Mutating a minibinder against a Glycomyces ASCH domain protein

The binder covers a surface made mostly of loops, with a few strand residues, on an ASCH domain-containing protein from Glycomyces. Several arginines and a lysine lie there, along with a valine, a leucine and some acidic side chains. The binder is a helical chain of 63 residues. Every structure and binding effect described here is predicted by computation, and none is measured.

Target sequence: MRAFTVRPPWPDLIARGGKTIENRVRRTNYTGPVAVHAGKTLAVAEWEWARKTFGPILIPRKDNLVLGAVVAVADLVDCHAAGWPSACNTAACKSWGEMGGDIWHWVLADVRPLAEPVPARGQLGLWTPDPDLTAAIEAALDCKE

Starting binder: SKEEDIKAAQRIIEEYAQRYNDPQGLAELKDGLMFLKDAESDKEAKAILKELRRLMKELEAQQ

Modelled complex:
């Protein structure tokens, strides 16, 4: 299992809002399970825009945002350059993909929000949770058993 | 030390901002600094700085 860190409030759109494209400056060859980690850094202007655009159900008040925690698990299923023919001609890329010569689209599938966030520190890029964090994430996915 | 690694990351960010007009690359370098500041040990901080230096080299190769 790998993980990637996203600035709030964007993790809420990934977890519950159908945002299945992650825009990154680096490509990856990894495919498989990923944890979606909400970072501690909040850009107030981005939060205001997202809340106005997507509403208060999807974008909580600043005081209720999850910070510094894993909020969902998904599958990373593709990575392609922004605008790449056939790979980037999807509704997801049209809705969520940024365009530019140095932008990569990381494509997510099967997003499963956690019932309870799992606290963790963020790292650059596509990082590997330690065994304790991995076990906590897996337990949070199975918490209804 | 973590404090020395923070100063090194700040220098990397300043040099990149002066040499290139790449706001997306710069934003990711700045995220790396925030993760470094949040590190709880010198070992963790050193690992994050190593990844930040790798990111810098990859971004420069795209210029």
């Amino acid at each position: 299992m790998r993980a990637f860190t996203v600035r709030p409030p964007w993790p809420d759109l990934i977890a519950r809002g159908g945002k299945t494209i992650e825009n990154r400056v680096r490509r990856t060859n990894y495919t498989g399970p990923v944890a979606v980690h909400a970072g501690k850094t909040l850009a107030v202007a981005e939060w205001e825009w997202a809340r106005k655009t997507f509403g208060p159900i999807l974008i909580p008040r600043k005081d209720n945002l999850v910070l510094g925690a894993v909020v969902a698990v998904a599958d990373l299923v593709d990575c392609h350059a922004a605008g790449w023919p056939s790979a980037c001609n999807t509704a997801a890329c049209k809705s969520w993909g940024e365009m530019g010569g140095d932008i990569w689209h990381w494509v997510l599938a099967d997003v499963r929000p956690l019932a309870e966030p799992v606290p963790a520190r963020g790292q650059l890029g596509l990082w590997t949770p330690d065994p304790d964090l991995t076990a906590a994430i897996e337990a949070a996915l199975d918490c209804k058993e | 030390s973590k404090e020395e690694d923070i100063k090194a990351a700040q220098r990397i960010i300043e040099e990149y901002a002066q040499r290139y007009n790449d706001p997306q690359g710069l934003a990711e370098l700045k995220d790396g600094l925030m993760f470094l500041k949040d590190a709880e040990s010198d070992k963790e901080a050193k690992a994050i700085l190593k990844e930040l230096r790798r990111l810098m080299k990859e971004l420069e190769a795209q210029q």

The binder meets this surface with its second and third helices and the loop between them. Each mutant is compared with the baseline, meaning the best design so far, which at first is the starting binder.

What happens with E44R, which reverses the charge of a third-helix glutamate that forms a salt bridge with the target's Arg121? The mutant is predicted to bind far worse. It has no reliable modelled placement on the target, but a likely explanation is that attraction to Arg121 turns into repulsion.

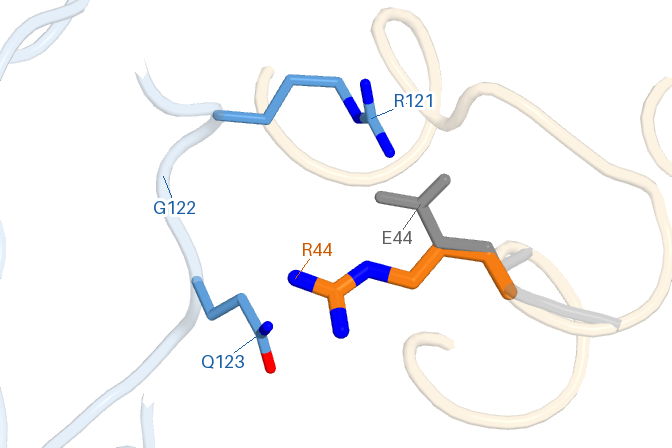
E44R overlaid on the baseline's pose near target Arg121, Gly122 and Gln123, with the old side chain gray, the new one orange and target residues blue. Only one of the repeated predictions is pictured each time, with dashes for its possible hydrogen bonds; a bond that most other predictions lack is treated as absent in the text.

The binder's Ile48, also in the third helix, only grazes the target's Leu124. What does I48V, the removal of a single carbon, do? The predicted effect is strongly negative, and the position of the binder becomes uncertain. So faint a contact does not explain this, though isoleucine may help hold the binder's own helices together.

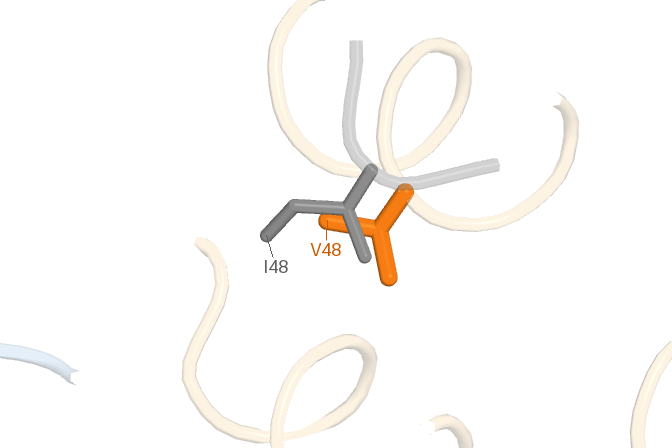
I48V in close-up, with no target residue near enough to be drawn.

In the second helix, the binder's Glu28 pairs with the target's Arg24 and rests against its Val25. How does E28K fare? It is predicted to weaken binding greatly, leaving no trustworthy model of the complex. Lysine probably fits poorly because it cannot accept hydrogen bonds and brings positive charge near the target's Arg24 and Arg26.

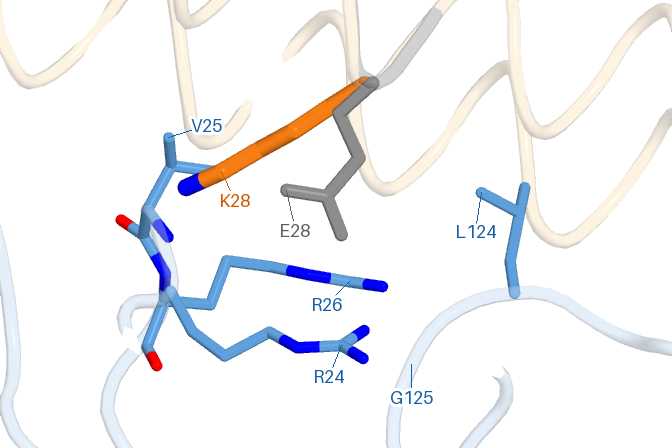
E28K superimposed on the baseline's pose, with target Arg24, Val25, Arg26, Leu124 and Gly125.

The binder's loop residue Glu40 lies against the target's Arg121 and forms a salt bridge with it. What follows from E40D, which keeps the charge on a shorter side chain? This mutant is predicted to bind worse, and its placement is unclear. Aspartate may lack the reach to lie along the arginine and pair with its tip.

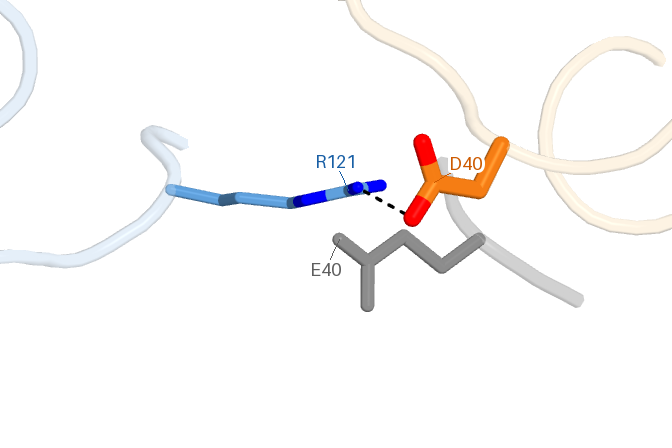
E40D beside target Arg121.

What about E51K, at a third-helix glutamate that only brushes the target's Arg26 and Leu124? The predicted effect is negative and large. No dependable pose emerges, but charge offers a plausible reason: even with little direct contact, a lysine could be repelled by Arg26.

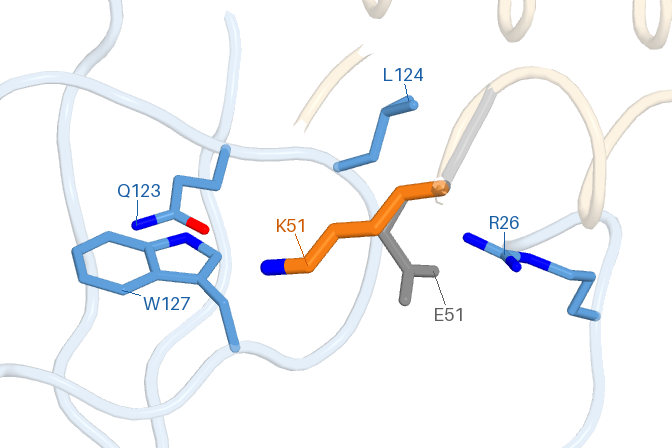
E51K overlaid on the baseline's pose near target Arg26, Gln123, Leu124 and Trp127.

The binder's Lys30, in the second helix, has no consistent contact with the target. Does the charge reversal K30E make a difference? It is predicted to strengthen binding, and the mutation joins the baseline. The new glutamate makes only glancing contact with the target's Arg7. The gain probably comes from a better overall charge match to this arginine-rich surface, since attraction acts at a distance.

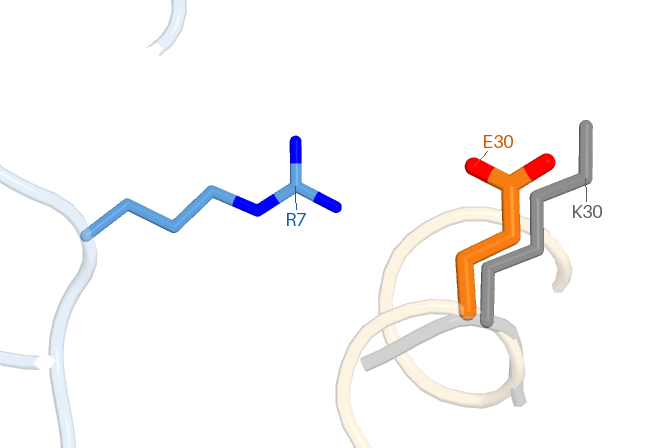
K30E beside target Arg7.

Next door, the binder's Asp31 sits against the target's Arg7 in a salt bridge. How does D31M, a trade of charge for a flexible nonpolar chain, turn out? The mutant is predicted to bind much worse. Methionine touches the target's Thr5 and Arg7, but the salt bridge is gone.

Other contacts shift too. The binder's Met34 gains the target's Lys40 and Thr41, and its Glu28 bonds to the Val25 backbone. Meanwhile, hydrogen bonds from binder Gln24 to target Glu98 and from the binder's Ala27 backbone to Arg7 disappear, and binder Asp38 loses its packing with Arg121. Added contacts apparently cannot make up for the lost polar pairings.

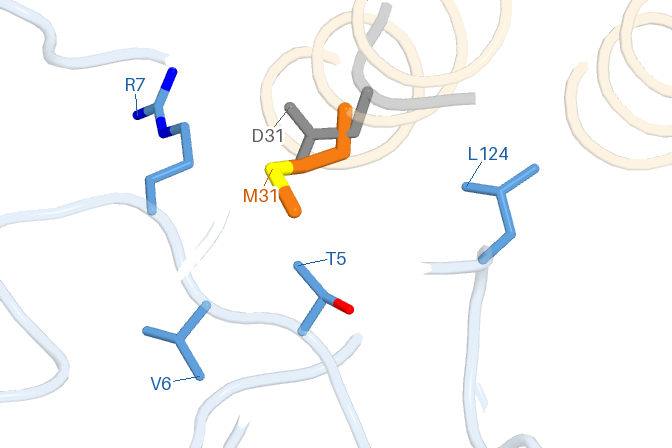
D31M with target Thr5, Val6, Arg7 and Leu124.

Farther along the second helix, Asp38 touches the target's Lys40 and Arg121 and forms a salt bridge with the lysine. What does D38W bring? A large weakening of binding is predicted, with no well-defined complex. Tryptophan removes the negative charge between these basic residues, which is the likely problem, and its bulk may add to it.

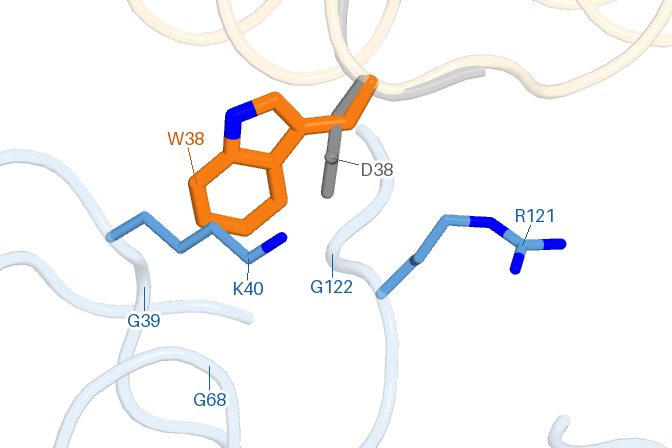
D38W superimposed on the baseline's pose, with target Gly39, Lys40, Gly68, Arg121 and Gly122.

The binder's Phe35 lays its ring across the target's Thr5, Gly122, Gln123 and Leu124. What happens when F35D puts an acid there? The predicted effect is sharply negative, and the binder cannot be placed with confidence. The mutation presumably gives up broad nonpolar contact while forcing a charge into a spot with little access to water.

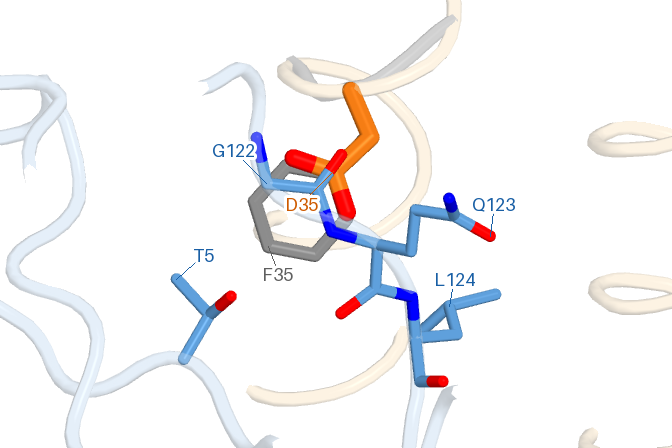
F35D overlaid on the baseline's pose near target Thr5, Gly122, Gln123 and Leu124.

Its neighbour Met34 just reaches the target's Thr41. How does the branched side chain of M34I compare? It is predicted to bind worse. Isoleucine actually makes fuller contact with Thr41, so the contacts do not account for the result. Its branching near the backbone may suit the helix less well.

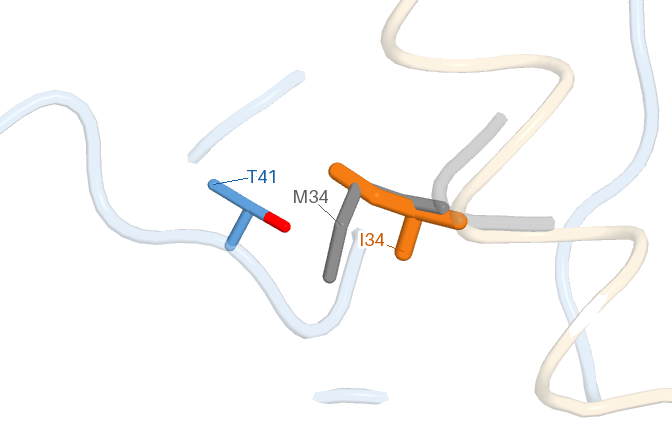
M34I beside target Thr41.

Near the end of the third helix, the binder's Gln62 rests against the target's Asp102. What is the effect of lengthening it and adding a positive charge with Q62R? The mutant is predicted to bind better and becomes the baseline, carrying K30E with it. Arginine touches the target's Val25 and Asp102 and hydrogen-bonds to the backbone of each, while the binder's Glu28 gains a bond to the Val25 backbone. Its length and hydrogen-bond donors probably let it bridge these loops, and the nearby aspartate may make the charge welcome.

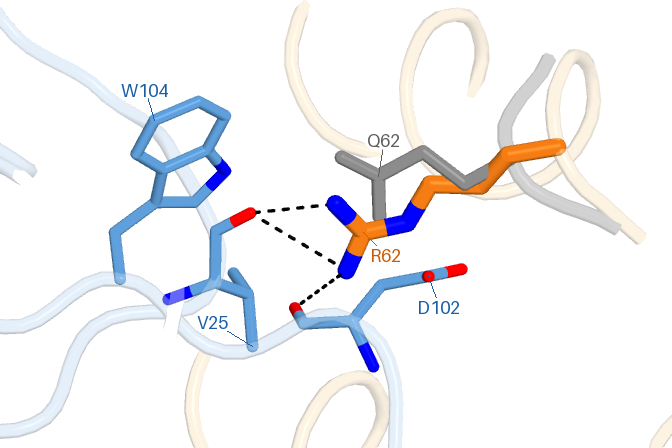
Q62R with target Val25, Asp102 and Trp104.

The binder's Ala27, in the second helix, hydrogen-bonds to the target's Arg7 through its backbone. What comes of giving it an acidic side chain with A27D? The predicted effect is negative. Aspartate keeps the backbone bond and adds packing and a salt bridge with Arg7, although the binder's Glu58 loses its packing against the target's Arg26. The local contacts do not explain the decline. Possibly aspartate, a poorer helix former than alanine, costs more than the pairing returns.

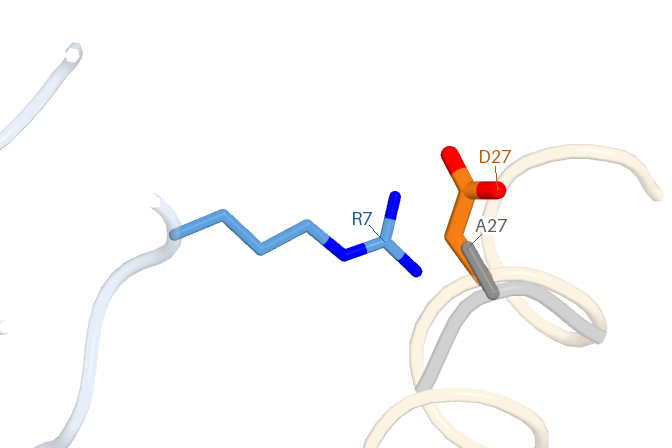
A27D beside target Arg7.

In the third helix, Leu55 leans on the target's Arg26. How does the small polar replacement L55S do? It is predicted to weaken binding. Serine still touches Arg26, and the binder's Glu28 picks up the target's Leu124. However, Glu28 loses its bond to the Val25 backbone, and the binder's Asp31 and Glu58 lose their packing against Arg7 and Arg26, respectively. Leucine's bulk seems to support the surrounding interface.

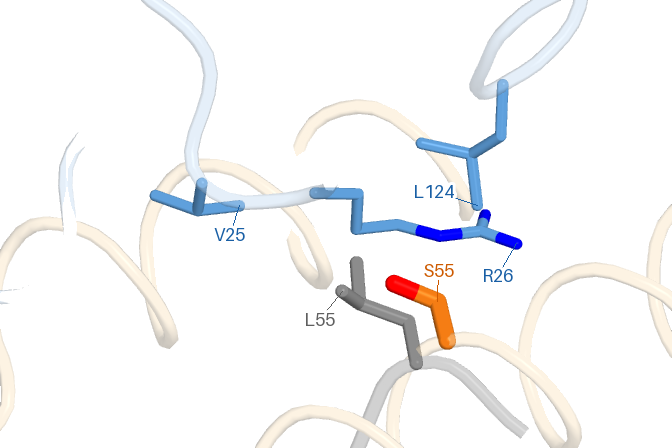
L55S with target Val25, Arg26 and Leu124.

Return to the binder's Asp38, which touches the target's Arg121 and pairs with its Lys40. What if D38V supplies a nonpolar residue of similar size? This mutant is predicted to bind far worse, again without a reliable pose. Since both valine and tryptophan fare badly, the lost charge is a likelier common cause than bulk.

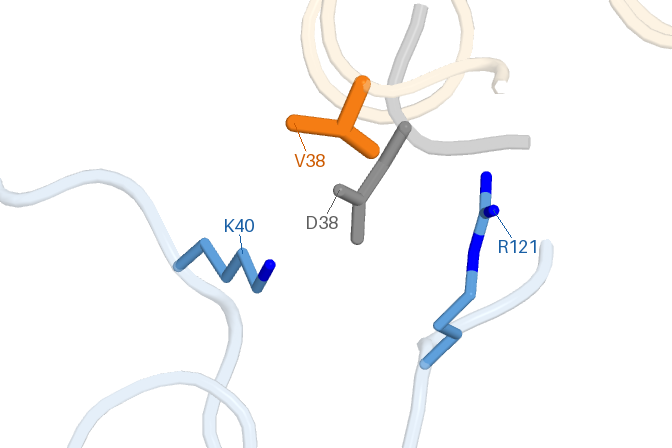
D38V with target Lys40 and Arg121.

In the current baseline, the binder's Glu28 lies against the target's Val25 and hydrogen-bonds to its backbone. What does shortening it with E28D do? The predicted effect is strongly negative, and the arrangement of the complex is uncertain. Taken with the lysine mutant, this suggests that the position needs both an acidic group and glutamate's reach.

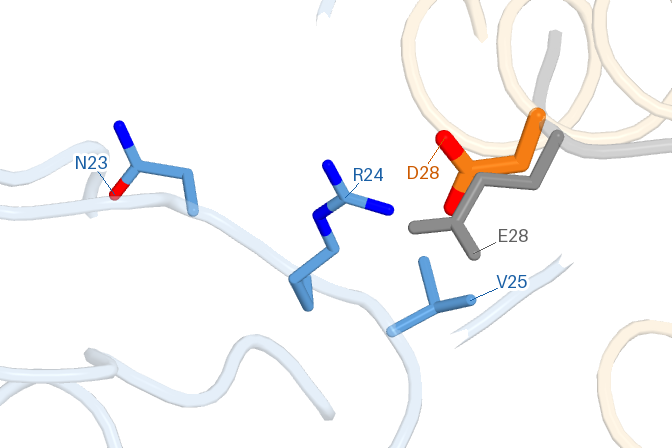
E28D with target Asn23, Arg24 and Val25.

The binder's Gly25, in the second helix, makes only faint contact with the target's Val25. What happens when G25Y adds a large ring? The mutant is predicted to bind much worse. Tyrosine touches the target's Val25 and Asp102 and hydrogen-bonds to the latter, but binder Glu28 loses its bond to the Val25 backbone and binder Glu58 its packing against Arg26. The ring probably crowds a close approach that glycine allows.

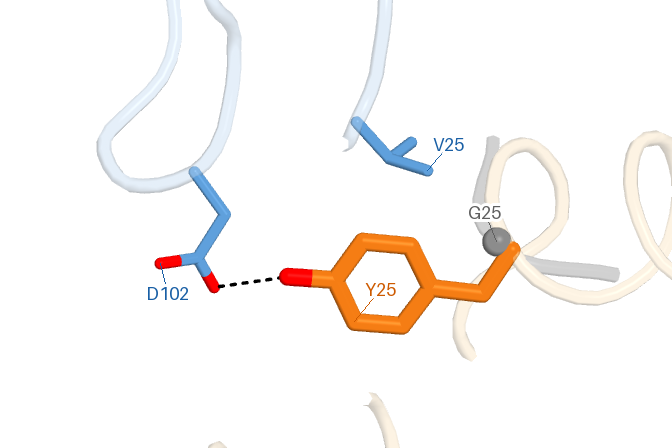
G25Y with target Val25 and Asp102.

How does F35A fare, trimming the binder's ring that covers target Thr5, Gly122, Gln123 and Leu124 to a methyl group? It is predicted to weaken binding. Alanine only skims Gly122 and Gln123. The binder's Glu28, Met34 and Leu55 gain contact with the target's Arg24, Thr41 and Leu124, respectively, while binder Glu58 loses its packing against Arg26 and binder Arg62 its bond to the Asp102 backbone. The ring's coverage appears hard to replace. The drop is smaller than with aspartate, perhaps because alanine buries no charge, though the baselines differ.

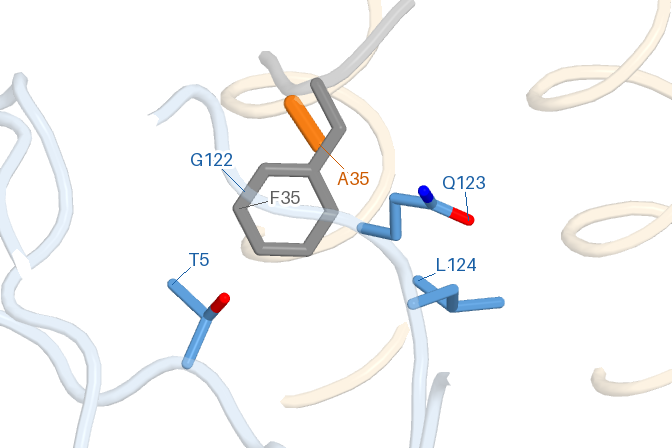
F35A with target Thr5, Gly122, Gln123 and Leu124.

The best design overall carries K30E and Q62R. It is predicted to bind far better than the starting binder, and its interface is modelled with confidence.

Final binder: SKEEDIKAAQRIIEEYAQRYNDPQGLAELEDGLMFLKDAESDKEAKAILKELRRLMKELEARQ

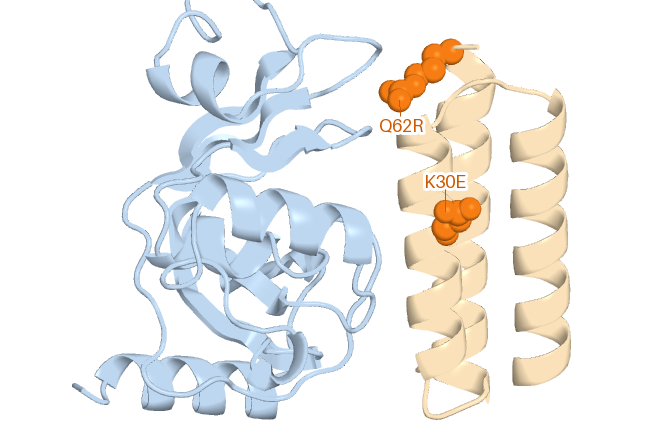
The whole final complex, with the target pale blue, the binder pale orange and the side chains that differ from the start as orange spheres.

The predictions favor a binder that meets the target's basic residues with well-placed acids: Asp31 for Arg7, Asp38 for Lys40, and Glu40 and Glu44 for Arg121. Glutamate is preferred to aspartate at binder position 40 and at position 28, where it reaches the target's Val25 backbone. It is also preferred to lysine at the peripheral positions 30 and 51. The binder's Arg62 is the favored addition of positive charge, bonding to the target's backbone at Val25 and Asp102.

Among nonpolar binder residues, the predictions favor Phe35 over the target's Thr5 and Gly122 to Leu124, and Leu55 against its Arg26, with Met34 and Ile48 retained and positions 25 and 27 kept small. The binder's Gln24, Glu58 and Leu59 also contact the target, but their preferences are untested. The changes to avoid, on these predictions, are reversing, removing or shortening the interface acids, shrinking the nonpolar side chains, and adding a local contact at the expense of those around it.